Student: Which surface of elongation factor Tu, from Variovorax sp., does this nanobody cover? The sequence I have may be only one domain of it.
Target: MLTTLTTDTVVPDIVVELRLLPTSRGGRMSPIRRGEYRAVFGVEGQYFSCRLFVSMPDGMAPGEVAHFGVQFLVPQVALPFFGVGTRFTLWDHRTIGRGVVLGVPGR
Starting nanobody: DVQLVESGGGSVQAGGSLRLSCAASGKSLSDYAMGWFRQAPGKEREGVAAGSSLVGRTYYADSVKGRFTVSLDNAENTVYLQMNSLKPEDTALYYCAAGGVFSGREAIEEYYAYWGQGTQVTVSS

In silico complex, binder last:
Amino acid sequence: MLTTLTTDTVVPDIVVELRLLPTSRGGRMSPIRRGEYRAVFGVEGQYFSCRLFVSMPDGMAPGEVAHFGVQFLVPQVALPFFGVGTRFTLWDHRTIGRGVVLGVPGR
Amino acid sequence: DVQLVESGGGSVQAGGSLRLSCAASGKSLSDYAMGWFRQAPGKEREGVAAGSSLVGRTYYADSVKGRFTVSLDNAENTVYLQMNSLKPEDTALYYCAAGGVFSGREAIEEYYAYWGQGTQVTVSS
């Protein structure tokens, strides 16, 4: 099921599909809580700080797949690394998920 | 926005130690990649060290590796640069910087959006 981030006043830098690793494969021990989540995406040995919003009432559990709008802390530096189809890792001291860029709004 | 203020600079004899501090206001430093840069008179500014607590990694330039250590105190929202075994060639104006991108292979100025005003370190023979 495609989940669209709906924000009337905020255009995300990219739209992604994000897949959390299961706990058994090194993913998180608990869900990412509902609300703003500070994230780090890895591409080509570079690590990009960003934010996304978990709207699911129970958060996003290990092993789940969801779609997010993402805002980078420094988008002018990050955007050249993230085109449609770019694969990336989600980091918290280690890889805890993987994703792919679905869209780059305004581009 | 993040406002950064360096302190702890000064004069020291070769072989000595200094600890630089970089206090932040506005935002938590734990969300950012933190970098230390230095500029000696007549030279280009160079990256010295960088770290990201979310990635769990640090970077050090070869010229300082083993002598300098970066650390973060979340409670004080302050990043430190511990400088040991100082040499005259470490003399420079030292800058703290915060950014949204971390590289484990070098400290890249263009990755840092917020900068302090610098603190002078002078190492005499």
């Amino acid at each position: 099921m495609l989940t669209t981030l709906t924000t009337d006043t905020v255009v995300p830098d990219i739209v992604v599909e994000l897949r959390l690793l299961p706990t058994s494969r090194g993913g998180r021990m608990s869900p990412i809580r509902r609300g703003e989540y500070r994230a780090v995406f890895g591409v080509e040995g570079q690590y990009f700080s960003c934010r996304l919003f978990v709207s699911m009432p129970d958060g996003m559990a290990p092993g789940e797949v969801a779609h997010f709008g993402v805002q980078f802390l420094v988008p002018q530096v990050a955007l050249p690394f993230f085109g449609v189809g770019t694969r990336f890792t989600l980091w918290d001291h280690r890889t805890i998920g993987r994703g792919v860029v679905l869209g780059v709004p305004g581009r | 926005d993040v406002q950064l203020v360096e302190s702890g600079g000064g004069s020291v004899q070769a072989g000595g130690s200094l600890r630089l501090s970089c206090a932040a206001s506005g935002k938590s430093l734990s969300d950012y990649a933190m970098g230390w840069f230095r500029q000696a008179p007549g030279k280009e500014r160079e990256g010295v060290a960088a770290g990201s607590s979310l990635v769990g990694r640090t970077y050090y330039a070869d010229s300082v590796k083993g002598r300098f250590t970066v650390s973060l105190d979340n409670a004080e929202n302050t990043v430190y640069l511990q400088m040991n075994s100082l040499k005259p060639e470490d003399t420079a104006l030292y800058y703290c910087a915060a950014g949204g991108v971390f590289s484990g292979r070098e400290a890249i100025e263009e990755y840092y959006a917020y900068w302090g005003q610098g603190t002078q370190v002078t190492v005499s023979s």

Tutor: It covers mostly strand residues, R38 to V40 and Q46 to R51, with W91 nearby. Loop residues G45, L73, V74, D92 and H93 and helix residues Q76 and V77 complete the patch. It is a mixed surface: greasy and aromatic at V40, Y47, F48 and V77, positively charged at R38 and R51. Structures and outcomes alike are computed, not measured: each binding label reflects how well a predicted interface rates.

Student: And how does the starting nanobody meet it?

Tutor: In CDR1, D31 forms a salt bridge with target R38, Y32 packs against L73, and K27 sits near R51, a like charge. In CDR2, S53 and L54 make backbone hydrogen bonds to H93, L54 also packs on V40, and V55 packs on Y47. In CDR3, G100 and F102 pair backbone to backbone with S49 and Y47, V101 packs on F48 and V77, and Y111 reaches Q46 and V77. This is the first parent sequence.

Student: The first step is F102->Y/Y111->S, both in CDR3. What do the old side chains do?

Tutor: F102 packs on target Y47, while Y111 hydrogen-bonds to Q46 and packs on Q46 and V77. The pair is predicted to be strongly damaging, so the parent sequence stays. The model finds no dependable placement for either new residue, so there are no new contacts to compare. Serine's small side chain probably cannot replace tyrosine's packing, but the two effects cannot be separated.

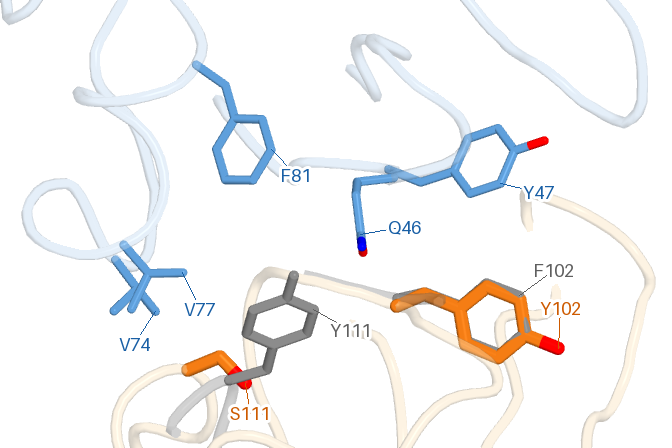
Close-up of F102->Y/Y111->S, with the old side chains gray, the new ones orange and target residues Q46, Y47, V74, V77 and F81 blue. The close-ups each come from a single predicted structure, whose polar contacts are dashed; some don't hold up in repeat predictions, and the text doesn't count them.

Student: Next comes S53->E/L54->T in CDR2, next to H93 and V40.

Tutor: S53 offers a backbone hydrogen bond to target H93, and L54 adds another while packing on V40. Predicted affinity rises, and E53 and T54 are carried forward. Both residues keep their listed contacts, and the binder's R57 now packs on W91. An acidic side chain near a histidine is a plausible help, though the pair shares the credit.

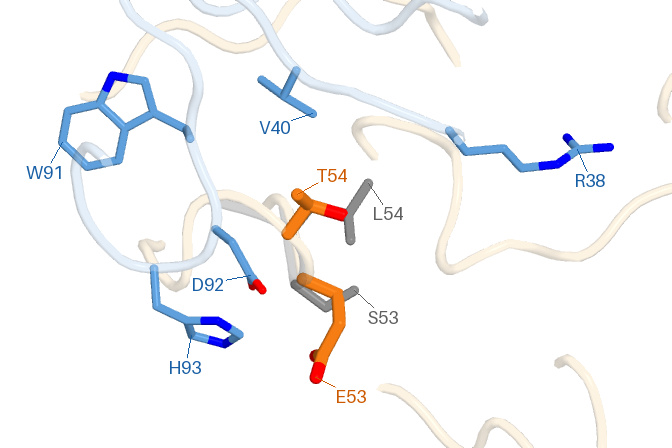
Close-up of S53->E/L54->T beside target residues R38, V40, W91, D92 and H93.

Student: What about E53->S/V55->I? That restores the original serine and enlarges the neighboring valine.

Tutor: In the parent sequence, E53 has its backbone bond to H93, and V55 packs on target Y47 and W91. The double substitution underperforms in silico by a wide margin and is dropped. S53 keeps the backbone bond, while I55 packs on V40 and Y47 instead of Y47 and W91. Losing the acid near H93 may contribute, but the isoleucine could be equally to blame.

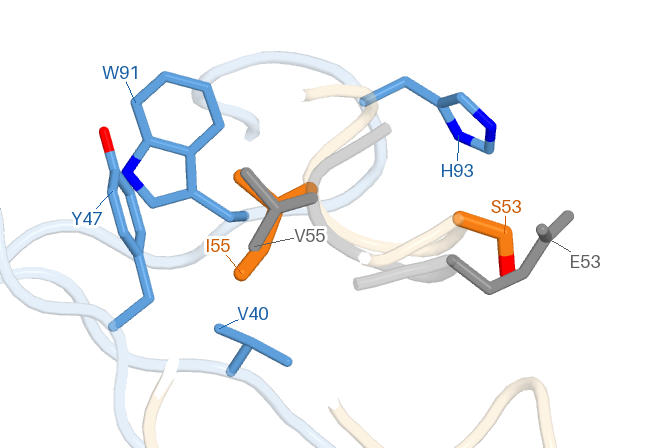
Close-up of E53->S/V55->I near target residues V40, Y47, W91 and H93.

Student: Now a single substitution in CDR1, Y32->W. The tyrosine packs on target L73.

Tutor: This one is predicted to improve binding, and W32 joins the parent sequence. The tryptophan still packs on L73, and the binder's S28 gains a backbone hydrogen bond to R38. The likely reason is size: a larger aromatic ring offers more nonpolar surface to a leucine.

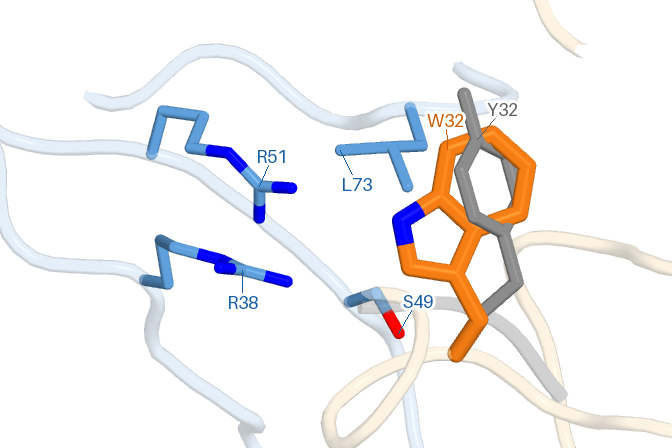
Close-up of Y32->W near target residues R38, S49, R51 and L73.

Student: Back in CDR3, take S103->T/Y111->S.

Tutor: S103 makes only marginal contact with target G45 and Q46, whereas Y111 hydrogen-bonds to Q46 and packs on V77. Predicted affinity falls sharply, and the parent sequence is unchanged. T103 is as marginal as the serine was, and S111 merely grazes V74. The lost tyrosine contacts are the likelier cause, although no step tests Y111->S alone.

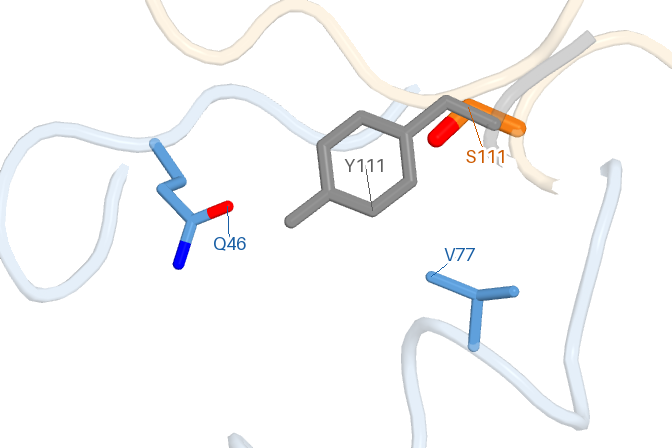
Close-up of Y111->S, with target residues Q46 and V77.

Student: How does S30->M/V55->S do? One residue is in CDR1, the other in CDR2.

Tutor: S30 lies at the edge of target R38, and V55 packs on Y47 and W91. Together the substitutions are predicted to be severely damaging, so neither is kept. M30 has no lasting contact with the target, and S55 makes only slight contact with Y47, W91 and H93. R57 shifts its packing to Y47, and S28 loses its bond to R38. Serine is probably too small and polar to replace valine beside these aromatic residues, but M30 may share the blame.

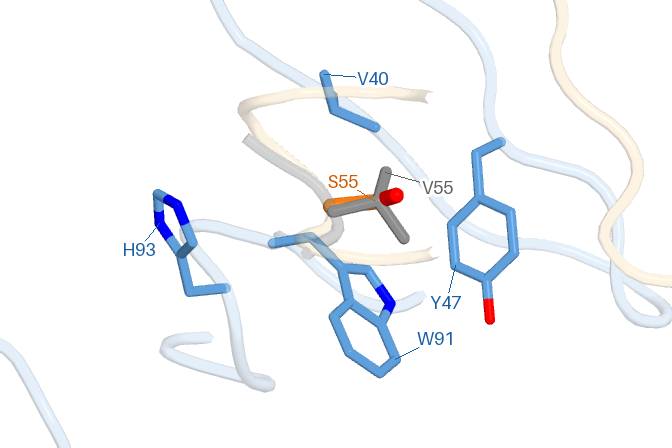
Close-up of V55->S near target residues V40, Y47, W91 and H93.

Student: The next step is D31->S/F102->Y. What does D31 contribute by now?

Tutor: It packs on target R38, forms salt bridges with both R38 and R51, and has a backbone hydrogen bond to S49. F102 packs on Y47 and pairs with its backbone. With both replaced, predicted affinity is much lower, and the parent sequence stands. Y102 retains the listed contacts of F102, while S31 keeps only the backbone bond to S49. Losing a negative charge that faces two arginines is the likely cost, though the added tyrosine is not cleared.

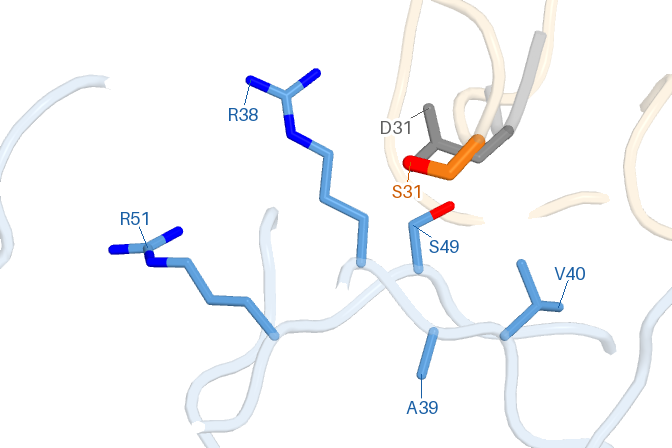
Close-up of D31->S near target residues R38, A39, V40, S49 and R51.

Student: Suppose the same aspartate becomes an aromatic residue, D31->Y, with nothing else altered.

Tutor: The salt bridges to R38 and R51 are again at stake. On its own, this substitution is predicted to impair binding, less severely than the last step, and it is not adopted. Y31 packs on R38, S49 and L73 and keeps the backbone bond to S49, but S28 loses its bond to R38. In this setting, the added packing apparently does not repay the lost charge pairing.

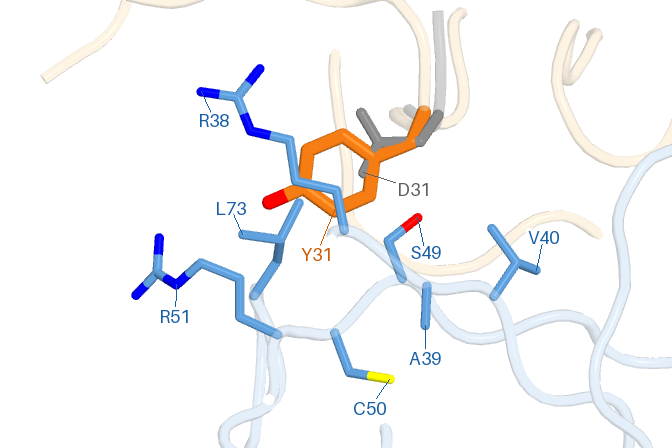
Close-up of D31->Y near target residues R38, A39, V40, S49, C50, R51 and L73.

Student: What follows from F102->N/G104->S in CDR3?

Tutor: F102 supplies packing and backbone pairing at target Y47, while G104 barely meets G45. The pair is predicted to be highly damaging, and the parent sequence remains. The model cannot place either new residue reliably, so the contacts explain little. Swapping an aromatic ring for a small polar amide beside Y47 is a reasonable suspect, with G104->S unresolved.

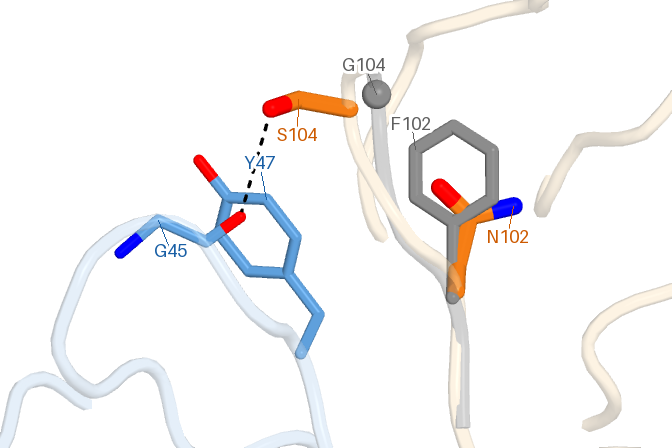
Close-up of F102->N/G104->S near target residues G45 and Y47.

Student: T54->V/V101->F spans two loops. What is there beforehand?

Tutor: T54 in CDR2 packs on target V40 and pairs with the backbone of H93; V101 in CDR3 packs on F48 and V77. The combination greatly underperforms the parent sequence in silico and goes no further. V54 keeps both contacts, and F101 adds packing on Q46. S103 gains a hydrogen bond to Q46 as Y111 loses its own. Phenylalanine may be too bulky for valine's place, but V54 is changed too.

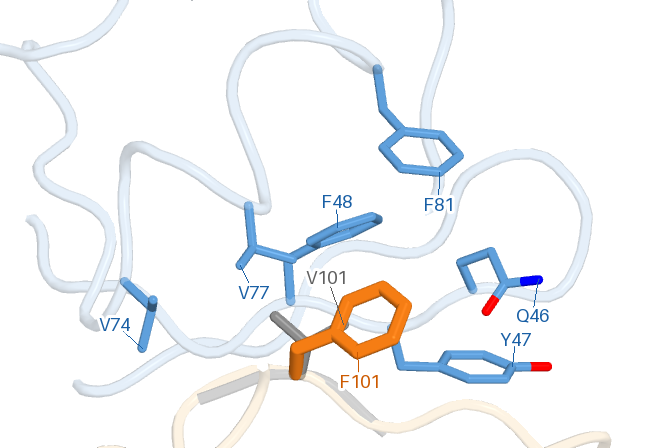
Close-up of V101->F near target residues Q46, Y47, F48, V74, V77 and F81.

Student: Then W32->Y/R57->S, which puts the original tyrosine back in CDR1 and shortens an arginine in CDR2.

Tutor: W32 packs on target L73, and R57 hydrogen-bonds to Y47. Predicted affinity drops a long way, so W32 and R57 both stay. Y32 still packs on L73, but S57 has no steady target contact. The S28 bond to R38 and the D31 salt bridge with R51 also disappear. Serine is too short to stand in for arginine's long, charged side chain, which probably matters, as may the smaller ring.

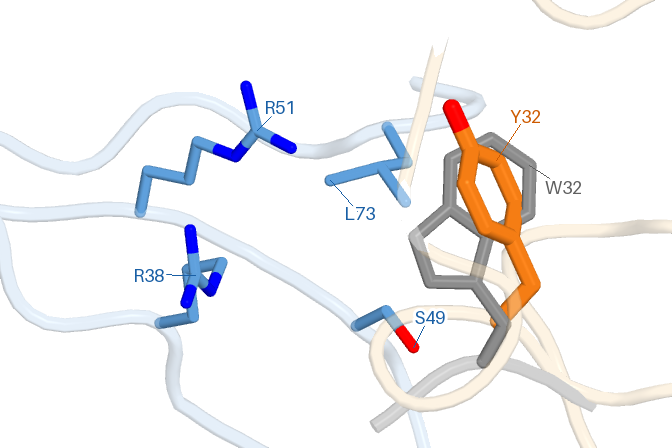
Close-up of W32->Y near target residues R38, S49, R51 and L73.

Student: V101->L is a single, conservative-looking substitution. The valine packs on target F48 and V77.

Tutor: It is predicted to be damaging, plainly but not drastically, and V101 is retained. L101 packs on Q46 as well as F48 and V77. Once more S103 gains a hydrogen bond to Q46 and Y111 loses one. More contact does not mean a better prediction here; the extra bulk may disturb how the loop fits.

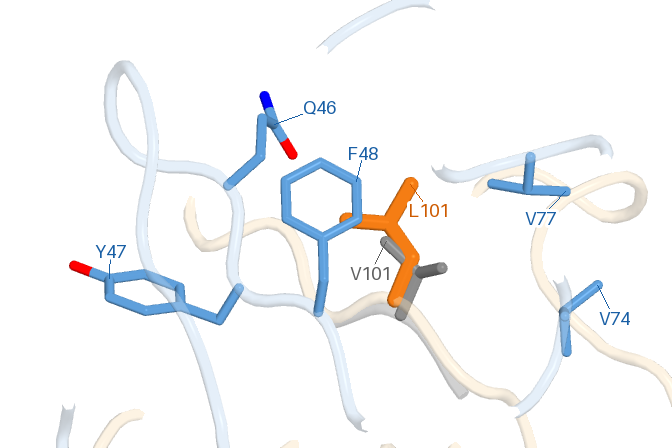
Close-up of V101->L near target residues Q46, Y47, F48, V74 and V77.

Student: What about L29->D/W32->I, both in CDR1?

Tutor: L29 makes only slight contact with target R38, and W32 packs on L73. Predicted affinity is lower with the pair, and the parent sequence holds. D29 now packs on R38, and I32 turns to V40, Y47, F48 and S49. S30 bonds to S49 through its backbone and packs on L73, and S103 bonds to Q46. Against that, D31 loses its packing and salt bridge with R38, and S28 its backbone bond. The lost charge pairing may outweigh the gains, but the two substitutions cannot be told apart.

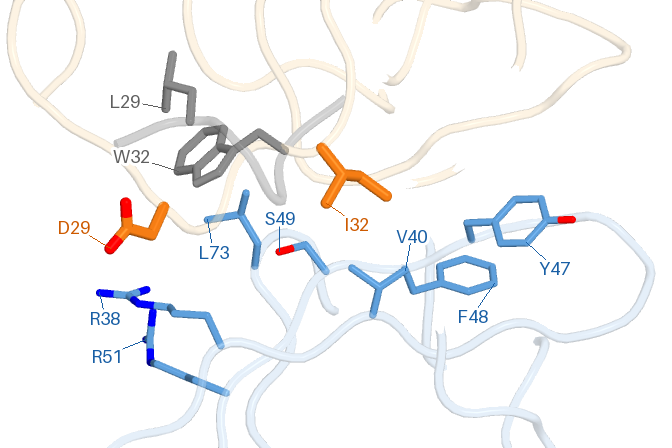
Close-up of L29->D/W32->I near target residues R38, V40, Y47, F48, S49, R51 and L73.

Student: And W32->Q/R105->Y? R105 is in CDR3.

Tutor: W32 has its packing on target L73; R105 has no steady target contact to lose. This pair is predicted to impair binding badly and is set aside. Q32 only skims L73, Y105 only skims G45, and both the S28 bond to R38 and the D31 salt bridge with R51 vanish. A polar glutamine is a poor match for a leucine, the likeliest reason, though Y105 is not ruled out.

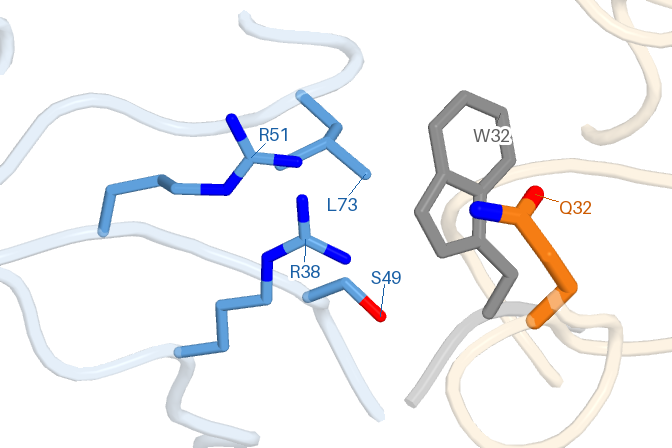
Close-up of W32->Q near target residues R38, S49, R51 and L73.

Student: Next is T54->N/G100->F. G100 has no side chain, so what is it doing?

Tutor: It pairs backbone to backbone with target S49, while T54 packs on V40 and pairs with H93. The double substitution is predicted to be very damaging, and the parent sequence is kept. N54 preserves the threonine's contacts. F100 keeps the pairing and adds packing on S49, L73 and V74, yet the S28 bond to R38 and the D31 salt bridge with R51 are lost. A large ring where glycine sat may crowd the interface, but N54 could contribute.

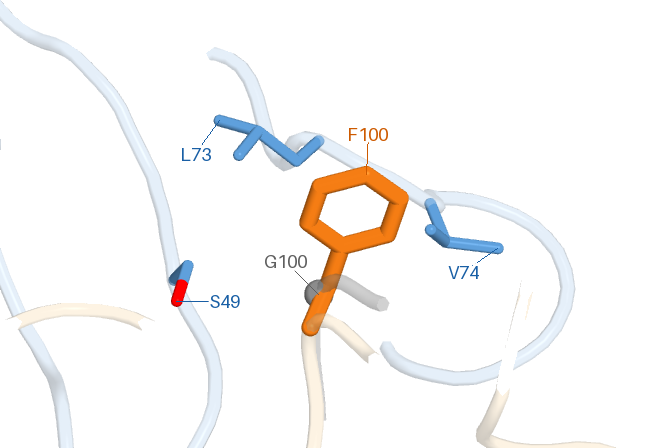
Close-up of G100->F near target residues S49, L73 and V74.

Student: D31->Y returns, this time with F102->H in CDR3.

Tutor: The aspartate's salt bridges to target R38 and R51 go, as does the phenylalanine's packing on Y47. Even so, the pair outperforms the parent sequence in silico, and Y31 and H102 are carried forward. The pose shifts. Y31 packs on R38, A39, S49 and C50; H102 packs on V40, Y47 and F48, keeps its backbone pairing with Y47 and hydrogen-bonds to S49. E53 now uses its side chain to bond to and pack on H93, while T54 gives up V40 for a backbone bond to W91. Since D31->Y alone is predicted to be damaging, the gain depends on its new context. Histidine, both aromatic and polar, suits this mixed spot, but F102->H alone is untested.

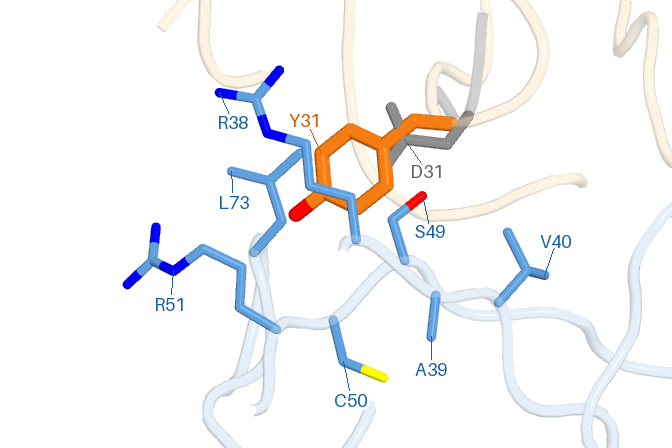
Close-up of D31->Y near target residues R38, A39, V40, S49, C50, R51 and L73.

Student: In that shifted pose, what does V55->N do? The valine packs on target Y47.

Tutor: Predicted affinity falls steeply, and V55 stays. N55 still packs on Y47, so the contact list alone does not explain the size of the drop. The plausible reason is polarity: an amide replaces a nonpolar side chain against an aromatic one.

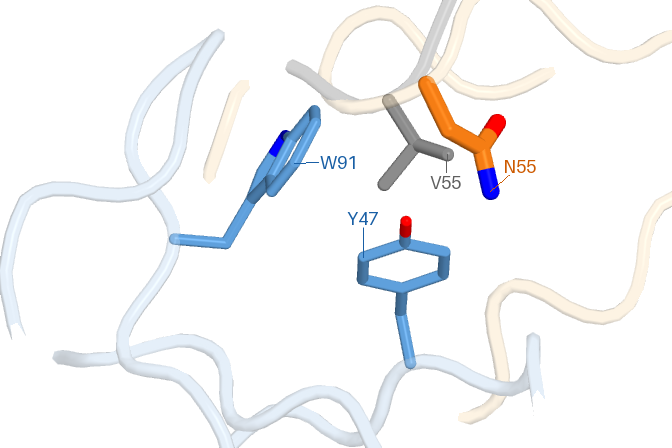
Close-up of V55->N near target residues Y47 and W91.

Student: Finally, E53->S/T54->L restores both original residues in CDR2.

Tutor: E53 bonds to and packs on target H93. T54 packs on W91, with a backbone bond to W91 and a side-chain bond to the backbone of H93. Undoing the pair is predicted to be severely damaging, so E53 and T54 remain. S53 hardly meets H93, and L54 packs on V40, D92 and H93. Y31 gains a bond to the backbone of C50, but H102 loses its packing on V40 and F48. Losing the polar and charged groups near H93 is the likely cause, with the two positions still unseparated.

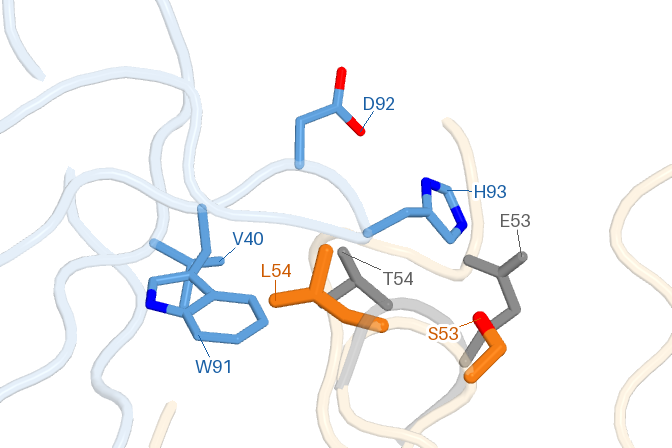
Close-up of E53->S/T54->L near target residues V40, W91, D92 and H93.

Student: So which sequence stands at the end?

Tutor: The one carrying Y31, W32, E53, T54 and H102. Its predicted affinity is far higher than the starting nanobody's, and its modelled interface is confident, though whether it really binds is unknown.
Final nanobody: DVQLVESGGGSVQAGGSLRLSCAASGKSLSYWAMGWFRQAPGKEREGVAAGSETVGRTYYADSVKGRFTVSLDNAENTVYLQMNSLKPEDTALYYCAAGGVHSGREAIEEYYAYWGQGTQVTVSS

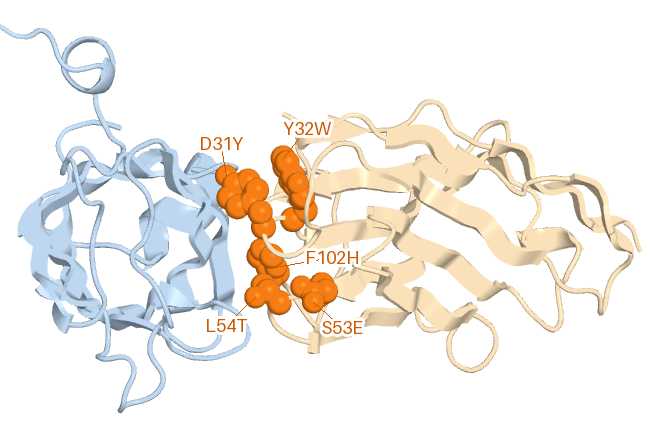
The whole final complex, with the target pale blue, the binder pale orange and the side chains that differ from the start as orange spheres.

Student: What does this target want from a binder, then?

Tutor: The predictions favor a large aromatic at 32, against target L73: tryptophan beats tyrosine there, while isoleucine and glutamine both arrive in losing pairs. At 55 they favor a compact nonpolar valine against Y47. Asparagine alone is damaging, and serine and isoleucine fare badly in company. At 101, valine suits F48 and V77; leucine alone is worse, and phenylalanine does no better in its pair.

Near H93 and W91, the predictions favor E53 with T54, a pairing supported both when it is introduced and when it is undone. Positions 31 and 102 should be considered together: aspartate answers the arginines when F102 is present, whereas tyrosine works alongside H102.

More tentatively, keep G100 small for its backbone pairing with S49, Y111 aromatic against V77, and R57 long enough to reach G45 and Y47; each was changed only alongside something else. Avoid small polar replacements at the packing positions, and avoid adding bulk merely to collect contacts, because several substitutions that gain contacts here are still predicted to bind less well.